# Editing a minibinder against a nucleoside phosphorylase

How can a small helical protein grip a surface made largely of strands, where polar side chains and backbone groups lie among greasy patches? Polar groups that give up water need new hydrogen-bond partners, while nonpolar ones need a close fit. This is the problem posed by the pyrimidine/purine nucleoside phosphorylase from Nitrosomonadales. Every structure and binding outcome here is a computational prediction, not a measurement.

Target sequence: MSDRIDNVSVGKKANVFFDGKCVSHSVFFPDGSRKTVGVVLPHSKLTFNVGTPELMEISGGTCQVRIAGESGFKTYAEGSSFSVAANGSFDIHTDADAVHYVCSFG

Starting binder, 79 residues: QLLSFNQLTDRLVRLAERYARQGLSEAEIKERLKENGLRYADFFEQIMKHPEMRRAFRAGDYDRLRRLIKARPALFDVH

This is the structural model for those sequences.
């Protein structure tokens, strides 16, 4: 079951960022919490600024991420994750493969 | 250099105000913002999706626009 999220409702409108280089859907759990499930397209160099804390879990592919307050880029492959503090930011770079993720908030 | 959400907001609004005062359309502003970085153009596009923020921008009420954005950071936590 690691490849699926069960028992959620899905927001029909996609979240589209950076002219389509990042696309996700929000999913809503019975307890009222939400996550997003998304993709960053190949050959993307994006910067995300966050308001509330986030956990980014990589569910496919491999990316390079530089988190505000850390010294440089680190590699995050499928099964890895990183956290971003409130009012924070991160750079995410993708190469030949798309990168798939699940984002949790709060 | 990575910016905080509030720092990004301030820089974005200042740039967008400058272009608006030059008489540029919203489409032209987005294109000029791309020259400063994709994140600025993307942030502007996301801001303009919210009716209250869009109205503040179009009214030239840039102080109100900054306050609206900074008061509701969760609106932009949709990756």
């Amino acid at each position: 079951m690691s490849d699926r999220i069960d028992n959620v409702s899905v927001g029909k409108k996609a979240n589209v960022f950076f002219d389509g280089k990042c696309v996700s859907h929000s999913v809503f759990f019975p307890d009222g919490s939400r996550k997003t499930v998304g993709v960053v397209l190949p050959h993307s160099k994006l910067t995300f600024n966050v308001g509330t804390p986030e956990l980014m879990e990589i569910s496919g592919g491999t990316c390079q991420v530089r988190i505000a307050g850390e010294s440089g880029f680190k590699t995050y492959a499928e099964g890895s994750s990183f956290s971003v503090a409130a009012n924070g930011s991160f750079d995410i770079h993708t190469d030949a493969d798309a990168v798939h993720y699940v984002c949790s908030f709060g | 250099q990575l910016l905080s959400f509030n720092q990004l907001t301030d820089r974005l609004v200042r740039l967008a105000e400058r272009y608006a005062r030059q008489g540029l359309s919203e489409a032209e502003i987005k294109e000029r913002l791309k020259e400063n970085g994709l994140r600025y153009a993307d942030f502007f596009e996301q801001i303009m999706k919210h009716p209250e923020m869009r109205r503040a921008f179009r009214a030239g009420d840039y102080d109100r626009l900054r306050r609206l954005i900074k008061a509701r950071p969760a609106l932009f936590d949709v990756h």

Each mutant is made from the best design so far and compared with it. Edits always refer to the binder.

## K34R

Do you think K34R pushes the predicted affinity up or down? Up. In helix 2, arginine keeps the salt bridge that lysine makes with target Asp19, and its broad guanidinium group may suit that carboxylate better. Elsewhere, binder residues 4 and 6 gain contact with target Asn87 and residue 5 with Gly51, while binder Gln46 loses a hydrogen bond. This mutant becomes the best design so far.

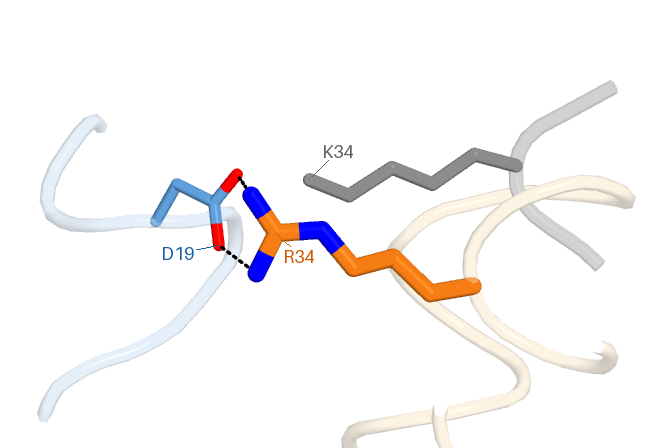
K34R beside target Asp19, with the old side chain gray, the new one orange and target residues blue. Throughout, dashed lines are the polar contacts of just the one model drawn; only those that persist from model to model count as bonds in the text.

## L8Y + V78I

With L8Y + V78I, would you expect a stronger or weaker binder? Neither; the prediction is about the same. Tyrosine in helix 1 lies against target Asn49 as leucine does, and isoleucine in the C-terminal loop keeps valine's contact with target Phe17. Binder Arg39 loses touch with target Thr47. Neither edit is kept.

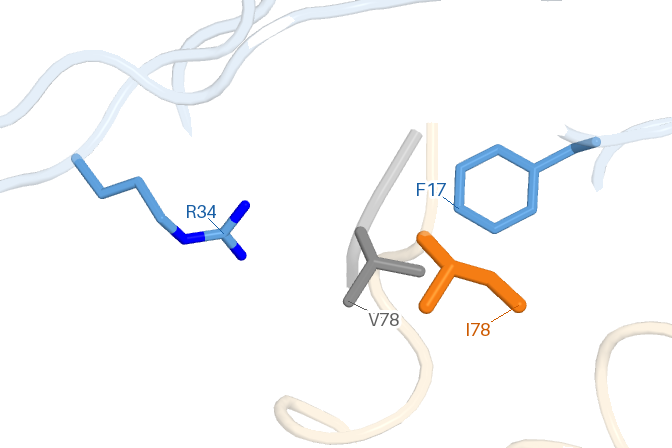
V78I with target Phe17 and Arg34.

## L2F + L38V + D42Y + D77S

How is predicted binding affected by L2F + L38V + D42Y + D77S? Very negatively, and the binder cannot be placed reliably. Before the edits, its Leu2 nestles among target Arg66, Ala68 and residues 89–91, and its Leu38 rests against Phe18 and Asp19. Its Asp42 and Asp77 hydrogen-bond to the target's Phe18 backbone and Thr52, respectively. Any of these changes could be responsible.

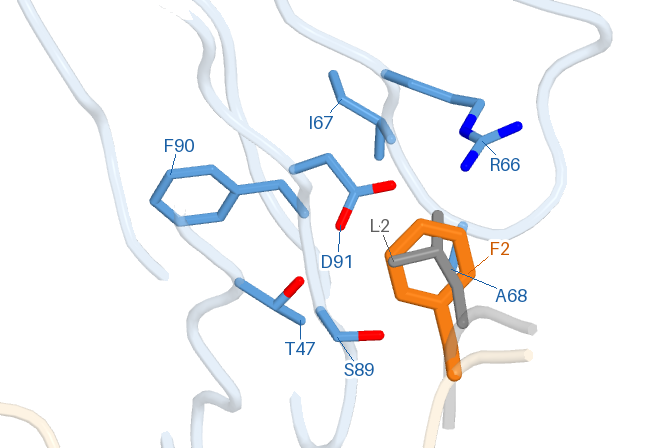
L2F with target residues including Arg66, Ala68, Ser89 and Phe90.

## V78I

Does V78I alone move the predicted affinity up or down? Far down, with no trustworthy model of the complex. Binder Val78 touches target Phe17, and isoleucine adds just one carbon. The same edit is tolerated alongside L8Y, and the contacts do not explain the difference.

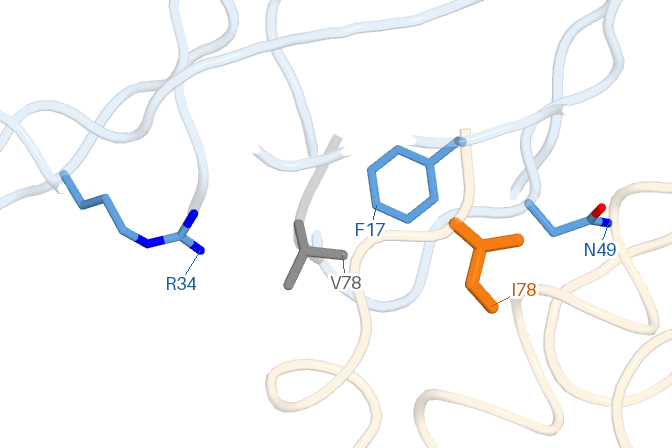
V78I laid onto the earlier design's pose, with target Phe17, Arg34 and Asn49.

## L2M + S4K + L38N + D42P

Would you call L2M + S4K + L38N + D42P stronger or weaker in prediction? Much weaker, and its position on the target is uncertain. The edits replace both the leucine near target Ser89 and the one near Phe18, and put a charge beside target Asn87. Proline may also distort helix 3 where binder Asp42 meets target Phe17 and Phe18. These effects cannot be separated.

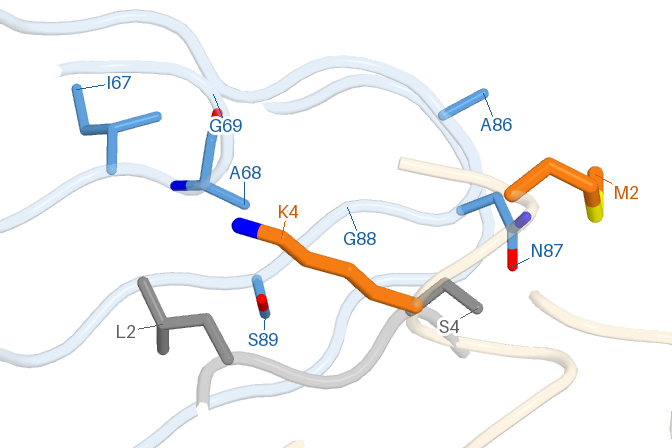
L2M and S4K laid onto the earlier design's pose, with target Ala68, Asn87 and Ser89.

## N6D

What does N6D do to predicted binding? It weakens it. At the start of helix 1, aspartate preserves the backbone hydrogen bond to target Asn87 but loses asparagine's close packing there. A charged group may be harder to draw out of water.

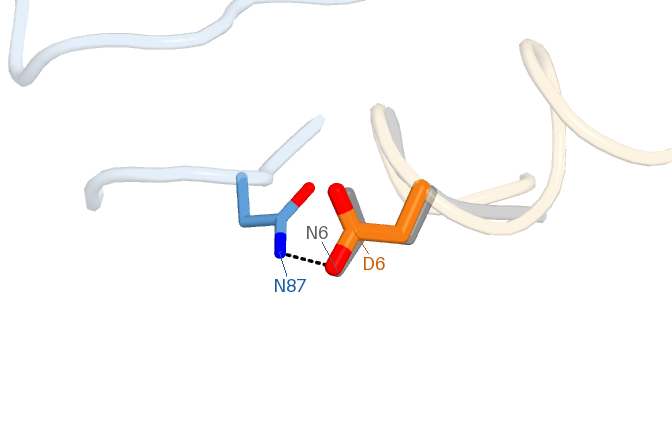
N6D beside target Asn87.

## L2A + A74N

Would you guess that L2A + A74N raises or lowers the predicted affinity? It lowers it sharply, leaving no dependable binding arrangement. Alanine removes most of the side chain that spans the target's Arg66 to Asp91 patch, whereas binder Ala74 only grazes target Thr52. Shortening Leu2 seems the likelier cause, though it is not tested alone.

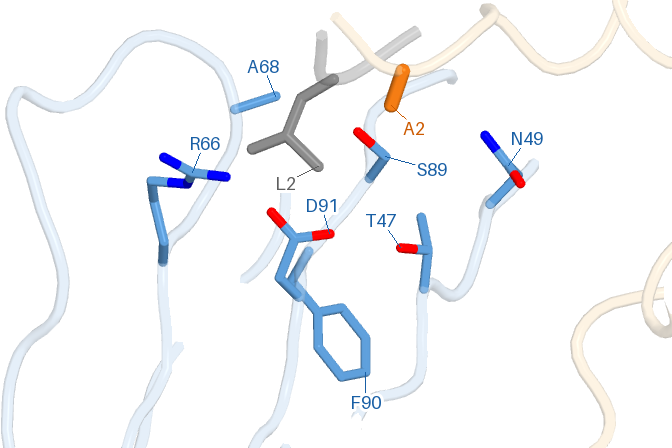
L2A with target residues including Arg66, Ala68, Ser89 and Phe90.

## L2Y + F5Y + L8T + P73N

Should L2Y + F5Y + L8T + P73N give a stronger or weaker binder? Far weaker, by prediction, with no clear placement. Beyond replacing binder Leu2, the edits alter Phe5 against target Val50, Gly51 and Asn87, Leu8 against target Asn49, and Pro73 against target Gly51. All four add polarity to packed positions, which may be costly together.

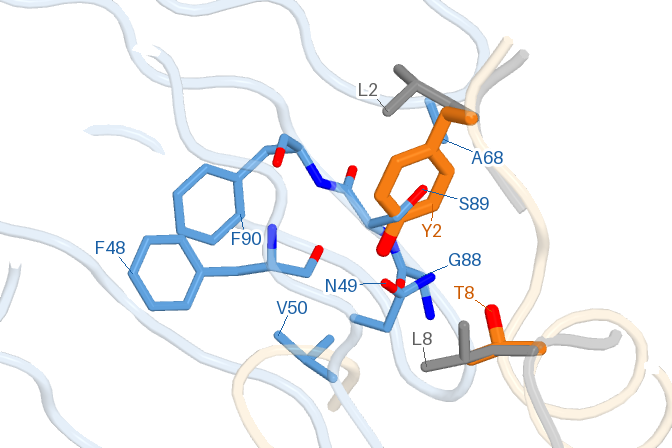
L2Y and L8T laid onto the earlier design's pose, with target Asn49, Ala68 and Ser89.

## F5L + R34H

How does predicted binding respond to F5L + R34H? Very badly; the modelled complex is unreliable. Leucine removes the ring beside target Val50 and Gly51. Histidine, shorter than arginine and mostly neutral, is unlikely to sustain the salt bridge to target Asp19. Either change could matter.

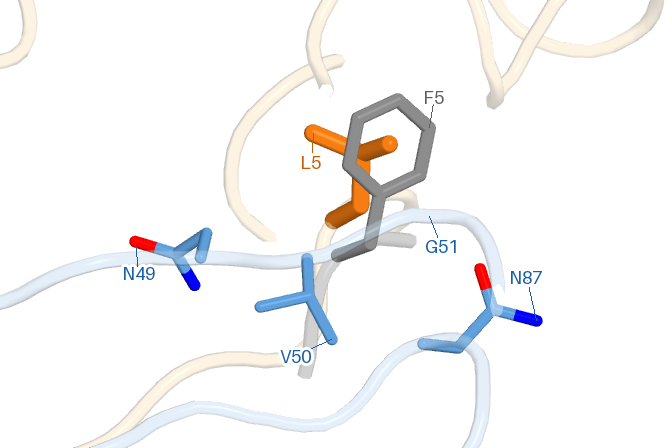
F5L with target Asn49, Val50, Gly51 and Asn87.

## F5R

In your view, does F5R send the predicted affinity up or down? Down. Arginine still hydrogen-bonds to target Asn87 but gives up the ring's contacts with Val50 and Gly51. Binder residues 4 and 6 lose their hold on Asn87, although binder Phe76 gains contact with target Asn49 and Val50. A long, charged side chain seems to fit this niche poorly.

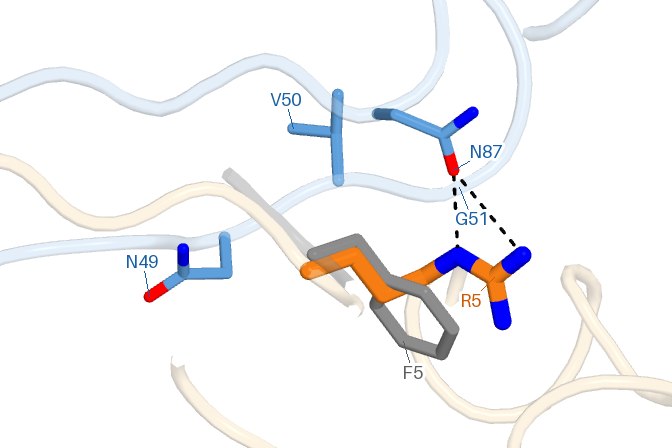
F5R with target Asn49, Val50, Gly51 and Asn87.

## R34N + D77L

If R34N + D77L were made, would you expect stronger or weaker binding? Much weaker is the prediction, and the binder finds no convincing position. Asparagine cannot form a salt bridge with target Asp19. Leucine removes a negative charge near target Glu54, but also the side chain that hydrogen-bonds to Thr52. Any relief from repulsion appears to be outweighed.

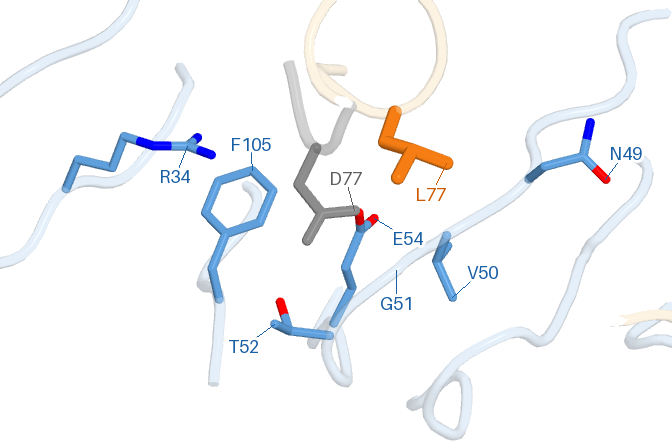
D77L with target residues including Thr52, Glu54 and Phe105.

## L3Y

How is predicted binding affected by L3Y? Negatively. This N-terminal loop residue hydrogen-bonds to target Asn49 and Ser89 through its backbone, and tyrosine retains both bonds. Binder Asn6 no longer lies snugly against target Asn87, so the ring may shift its neighbors, but the contacts offer little explanation.

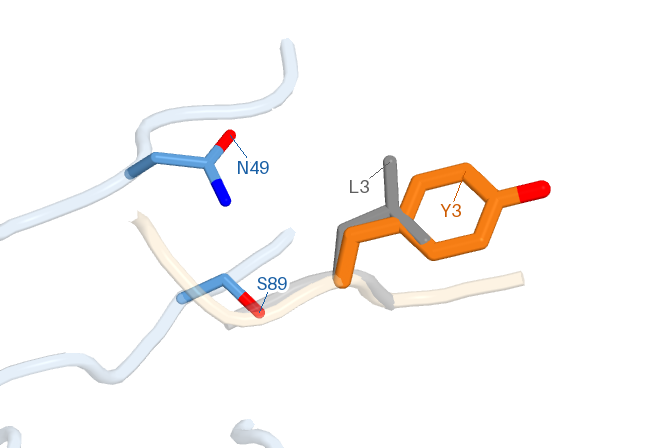
L3Y with target Asn49 and Ser89.

## Q1L + F5W + L38Y + R39V

Which way does Q1L + F5W + L38Y + R39V push the predicted affinity? Steeply down, with no reliable fit to the target. Binder Gln1 only brushes target Arg66. Tryptophan adds bulk beside target Val50, tyrosine adds bulk beside Phe18, and valine shortens the side chain reaching Phe18 and Thr47. No single edit can be blamed.

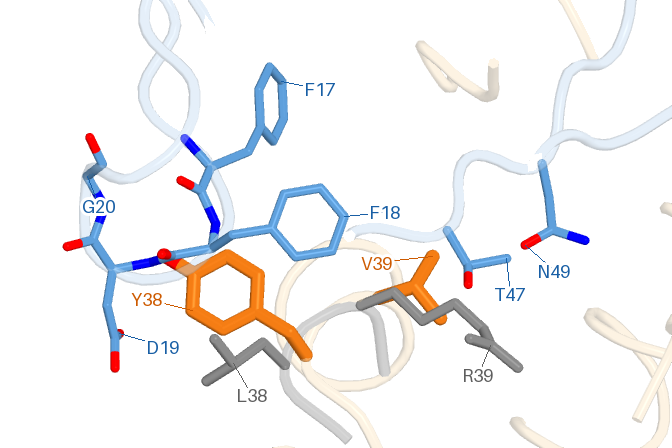
L38Y and R39V laid onto the earlier design's pose, with target Phe18, Asp19 and Thr47.

## S4T + N6D + R39Q + F43Y

Would you call S4T + N6D + R39Q + F43Y a stronger or weaker binder? Stronger, in prediction. In helix 3, Phe43 has no lasting contact with the target, but tyrosine lies against target Asn49 and hydrogen-bonds to its backbone. Binder Thr4 stays against target Asn87, and binder Gln39 against Phe18 and Thr47, while Asp6 again keeps only its backbone bond.

The added hydroxyl is a plausible source of the gain, though it is not isolated. All four edits enter the best design so far, even N6D, which is unfavorable alone.

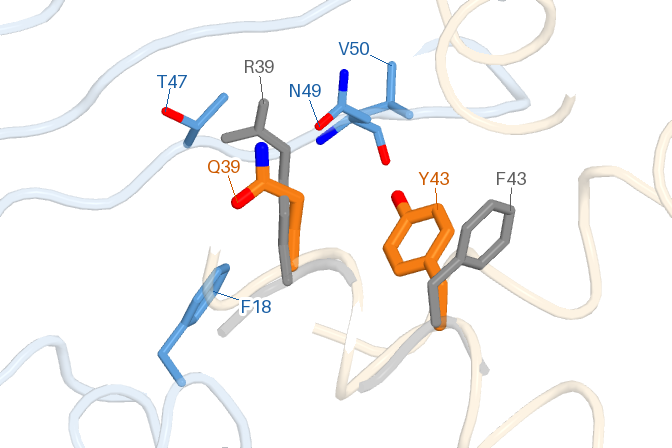
R39Q and F43Y with target Phe18, Thr47, Asn49 and Val50.

## F5L + R34L

What happens to predicted binding with F5L + R34L? It suffers greatly. Binder Leu5 still touches target Val50 and Asn87 but not Gly51, and binder Leu34 loses the Asp19 salt bridge with nothing in its place. Helix 3 gains contacts with target residues 16–18 but loses Lys21, and binder His79 loses a bond to target Thr36. The missing salt bridge is a suspect, but F5L may contribute.

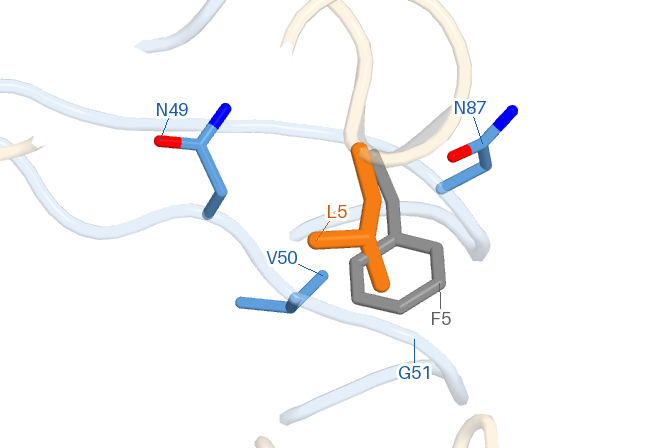
F5L with target Asn49, Val50, Gly51 and Asn87.

## F5T + L38Y

Do you think F5T + L38Y drives the predicted affinity up or down? Up, by a large margin. Threonine gives up contact with target Gly51 but stays against Val50 and Asn87, adding hydrogen bonds to Asn49 and the backbones of Val50 and Gly88. Tyrosine extends leucine's reach from target Phe18 and Lys21 to Asp19 and Leu46. Binder Thr4 also gains a backbone bond to target Asn49.

A small hydroxyl-bearing residue seems to satisfy the polar niche while the ring covers more surface, though their shares of the gain are unknown. Both edits join the best design so far.

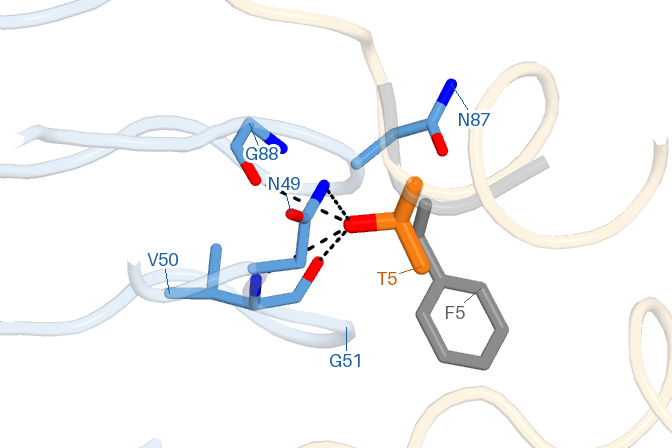
F5T with target Asn49, Val50, Gly51, Asn87 and Gly88.

## L8D

Would L8D make the predicted binding stronger or weaker? Much weaker, and the complex can no longer be modelled with confidence. Binder Leu8 rests against target Asn49. Aspartate probably pays heavily for placing a charge in that sheltered spot.

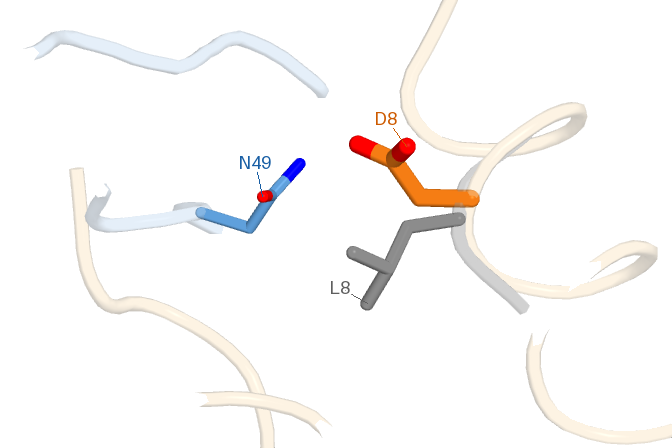
L8D laid onto the earlier design's pose, beside target Asn49.

## T5F + L8F

How does T5F + L8F affect predicted binding? Very negatively. Phenylalanine at position 5 regains target Gly51 but forfeits the hydrogen bonds to Asn49, Val50 and Gly88. Binder Phe8 still touches Asn49, while binder Thr4 loses its bond there and Tyr38 loses target Lys21 and Leu46. This supports a role for threonine, although L8F clouds the comparison.

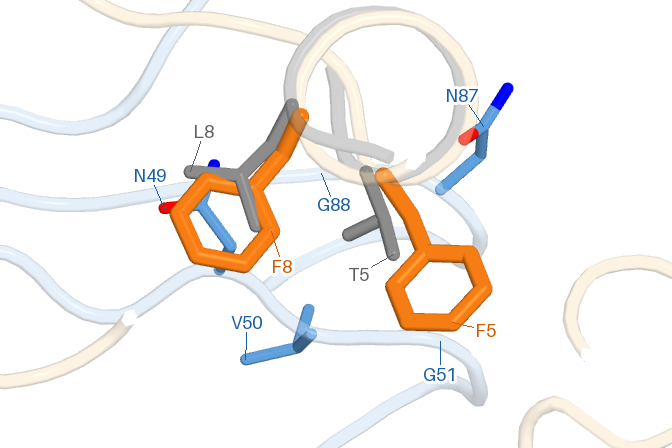
T5F and L8F with target Asn49, Val50, Gly51, Asn87 and Gly88.

## L8N

Would you say L8N moves the predicted affinity up or down? Far down. Asparagine keeps contact with target Asn49 and adds a hydrogen bond, but binder Thr4 and Thr5 both lose theirs to that residue, and binder Leu2 loses contact with target Ser89. The new amide appears to compete with a better network.

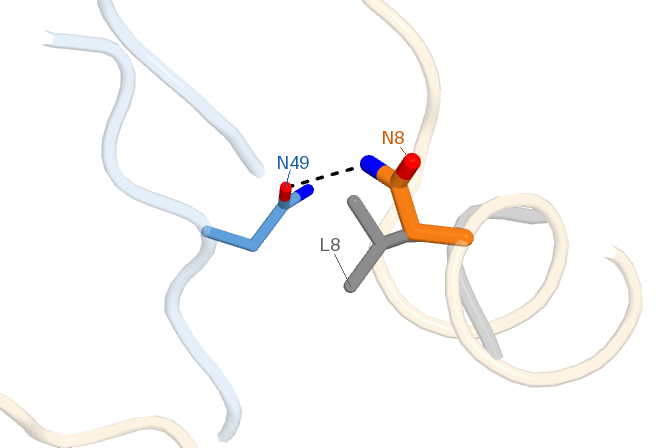
L8N beside target Asn49.

## What the target wants

The best design overall is the F5T + L38Y mutant, which also carries S4T, N6D, K34R, R39Q and F43Y. It is predicted to bind far better than the start, with a confidently modelled interface.

Final binder: QLLTTDQLTDRLVRLAERYARQGLSEAEIKERLRENGYQYADYFEQIMKHPEMRRAFRAGDYDRLRRLIKARPALFDVH

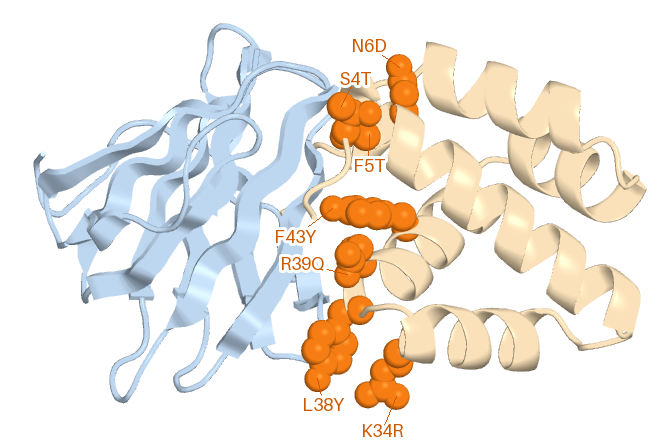
The final complex, with the target pale blue, the binder pale orange and side chains that differ from the start as orange spheres.

The predictions favor an N-terminal segment hydrogen-bonded to target Asn49 and Asn87, largely through its backbone. Within it, they favor small, hydroxyl-bearing threonine at binder position 5, flanked by leucines at 2 and 8. Position 2 covers the patch around target Ala68 and Phe90, while position 8 may shelter the Asn49 network.

They also favor arginine at binder position 34, opposite target Asp19. Tyrosines at 38 and 43 supply broad contact around target Phe18 and a hydrogen bond to the Asn49 backbone, though both arrive with other edits. Binder Asp42 and the C-terminal Asp77, Val78 and His79 complete the interface around target Phe17, Phe18 and Thr52.

The predictions argue against aspartate or asparagine at binder position 8, arginine at 5 and tyrosine at 3, and make isoleucine at 78 a risk. Every mutant that replaces binder Leu2, Asp42 or Asp77, or removes the charge at 34, fares far worse, though always alongside other edits. A new hydrogen bond appears to pay only when it leaves the neighboring ones intact.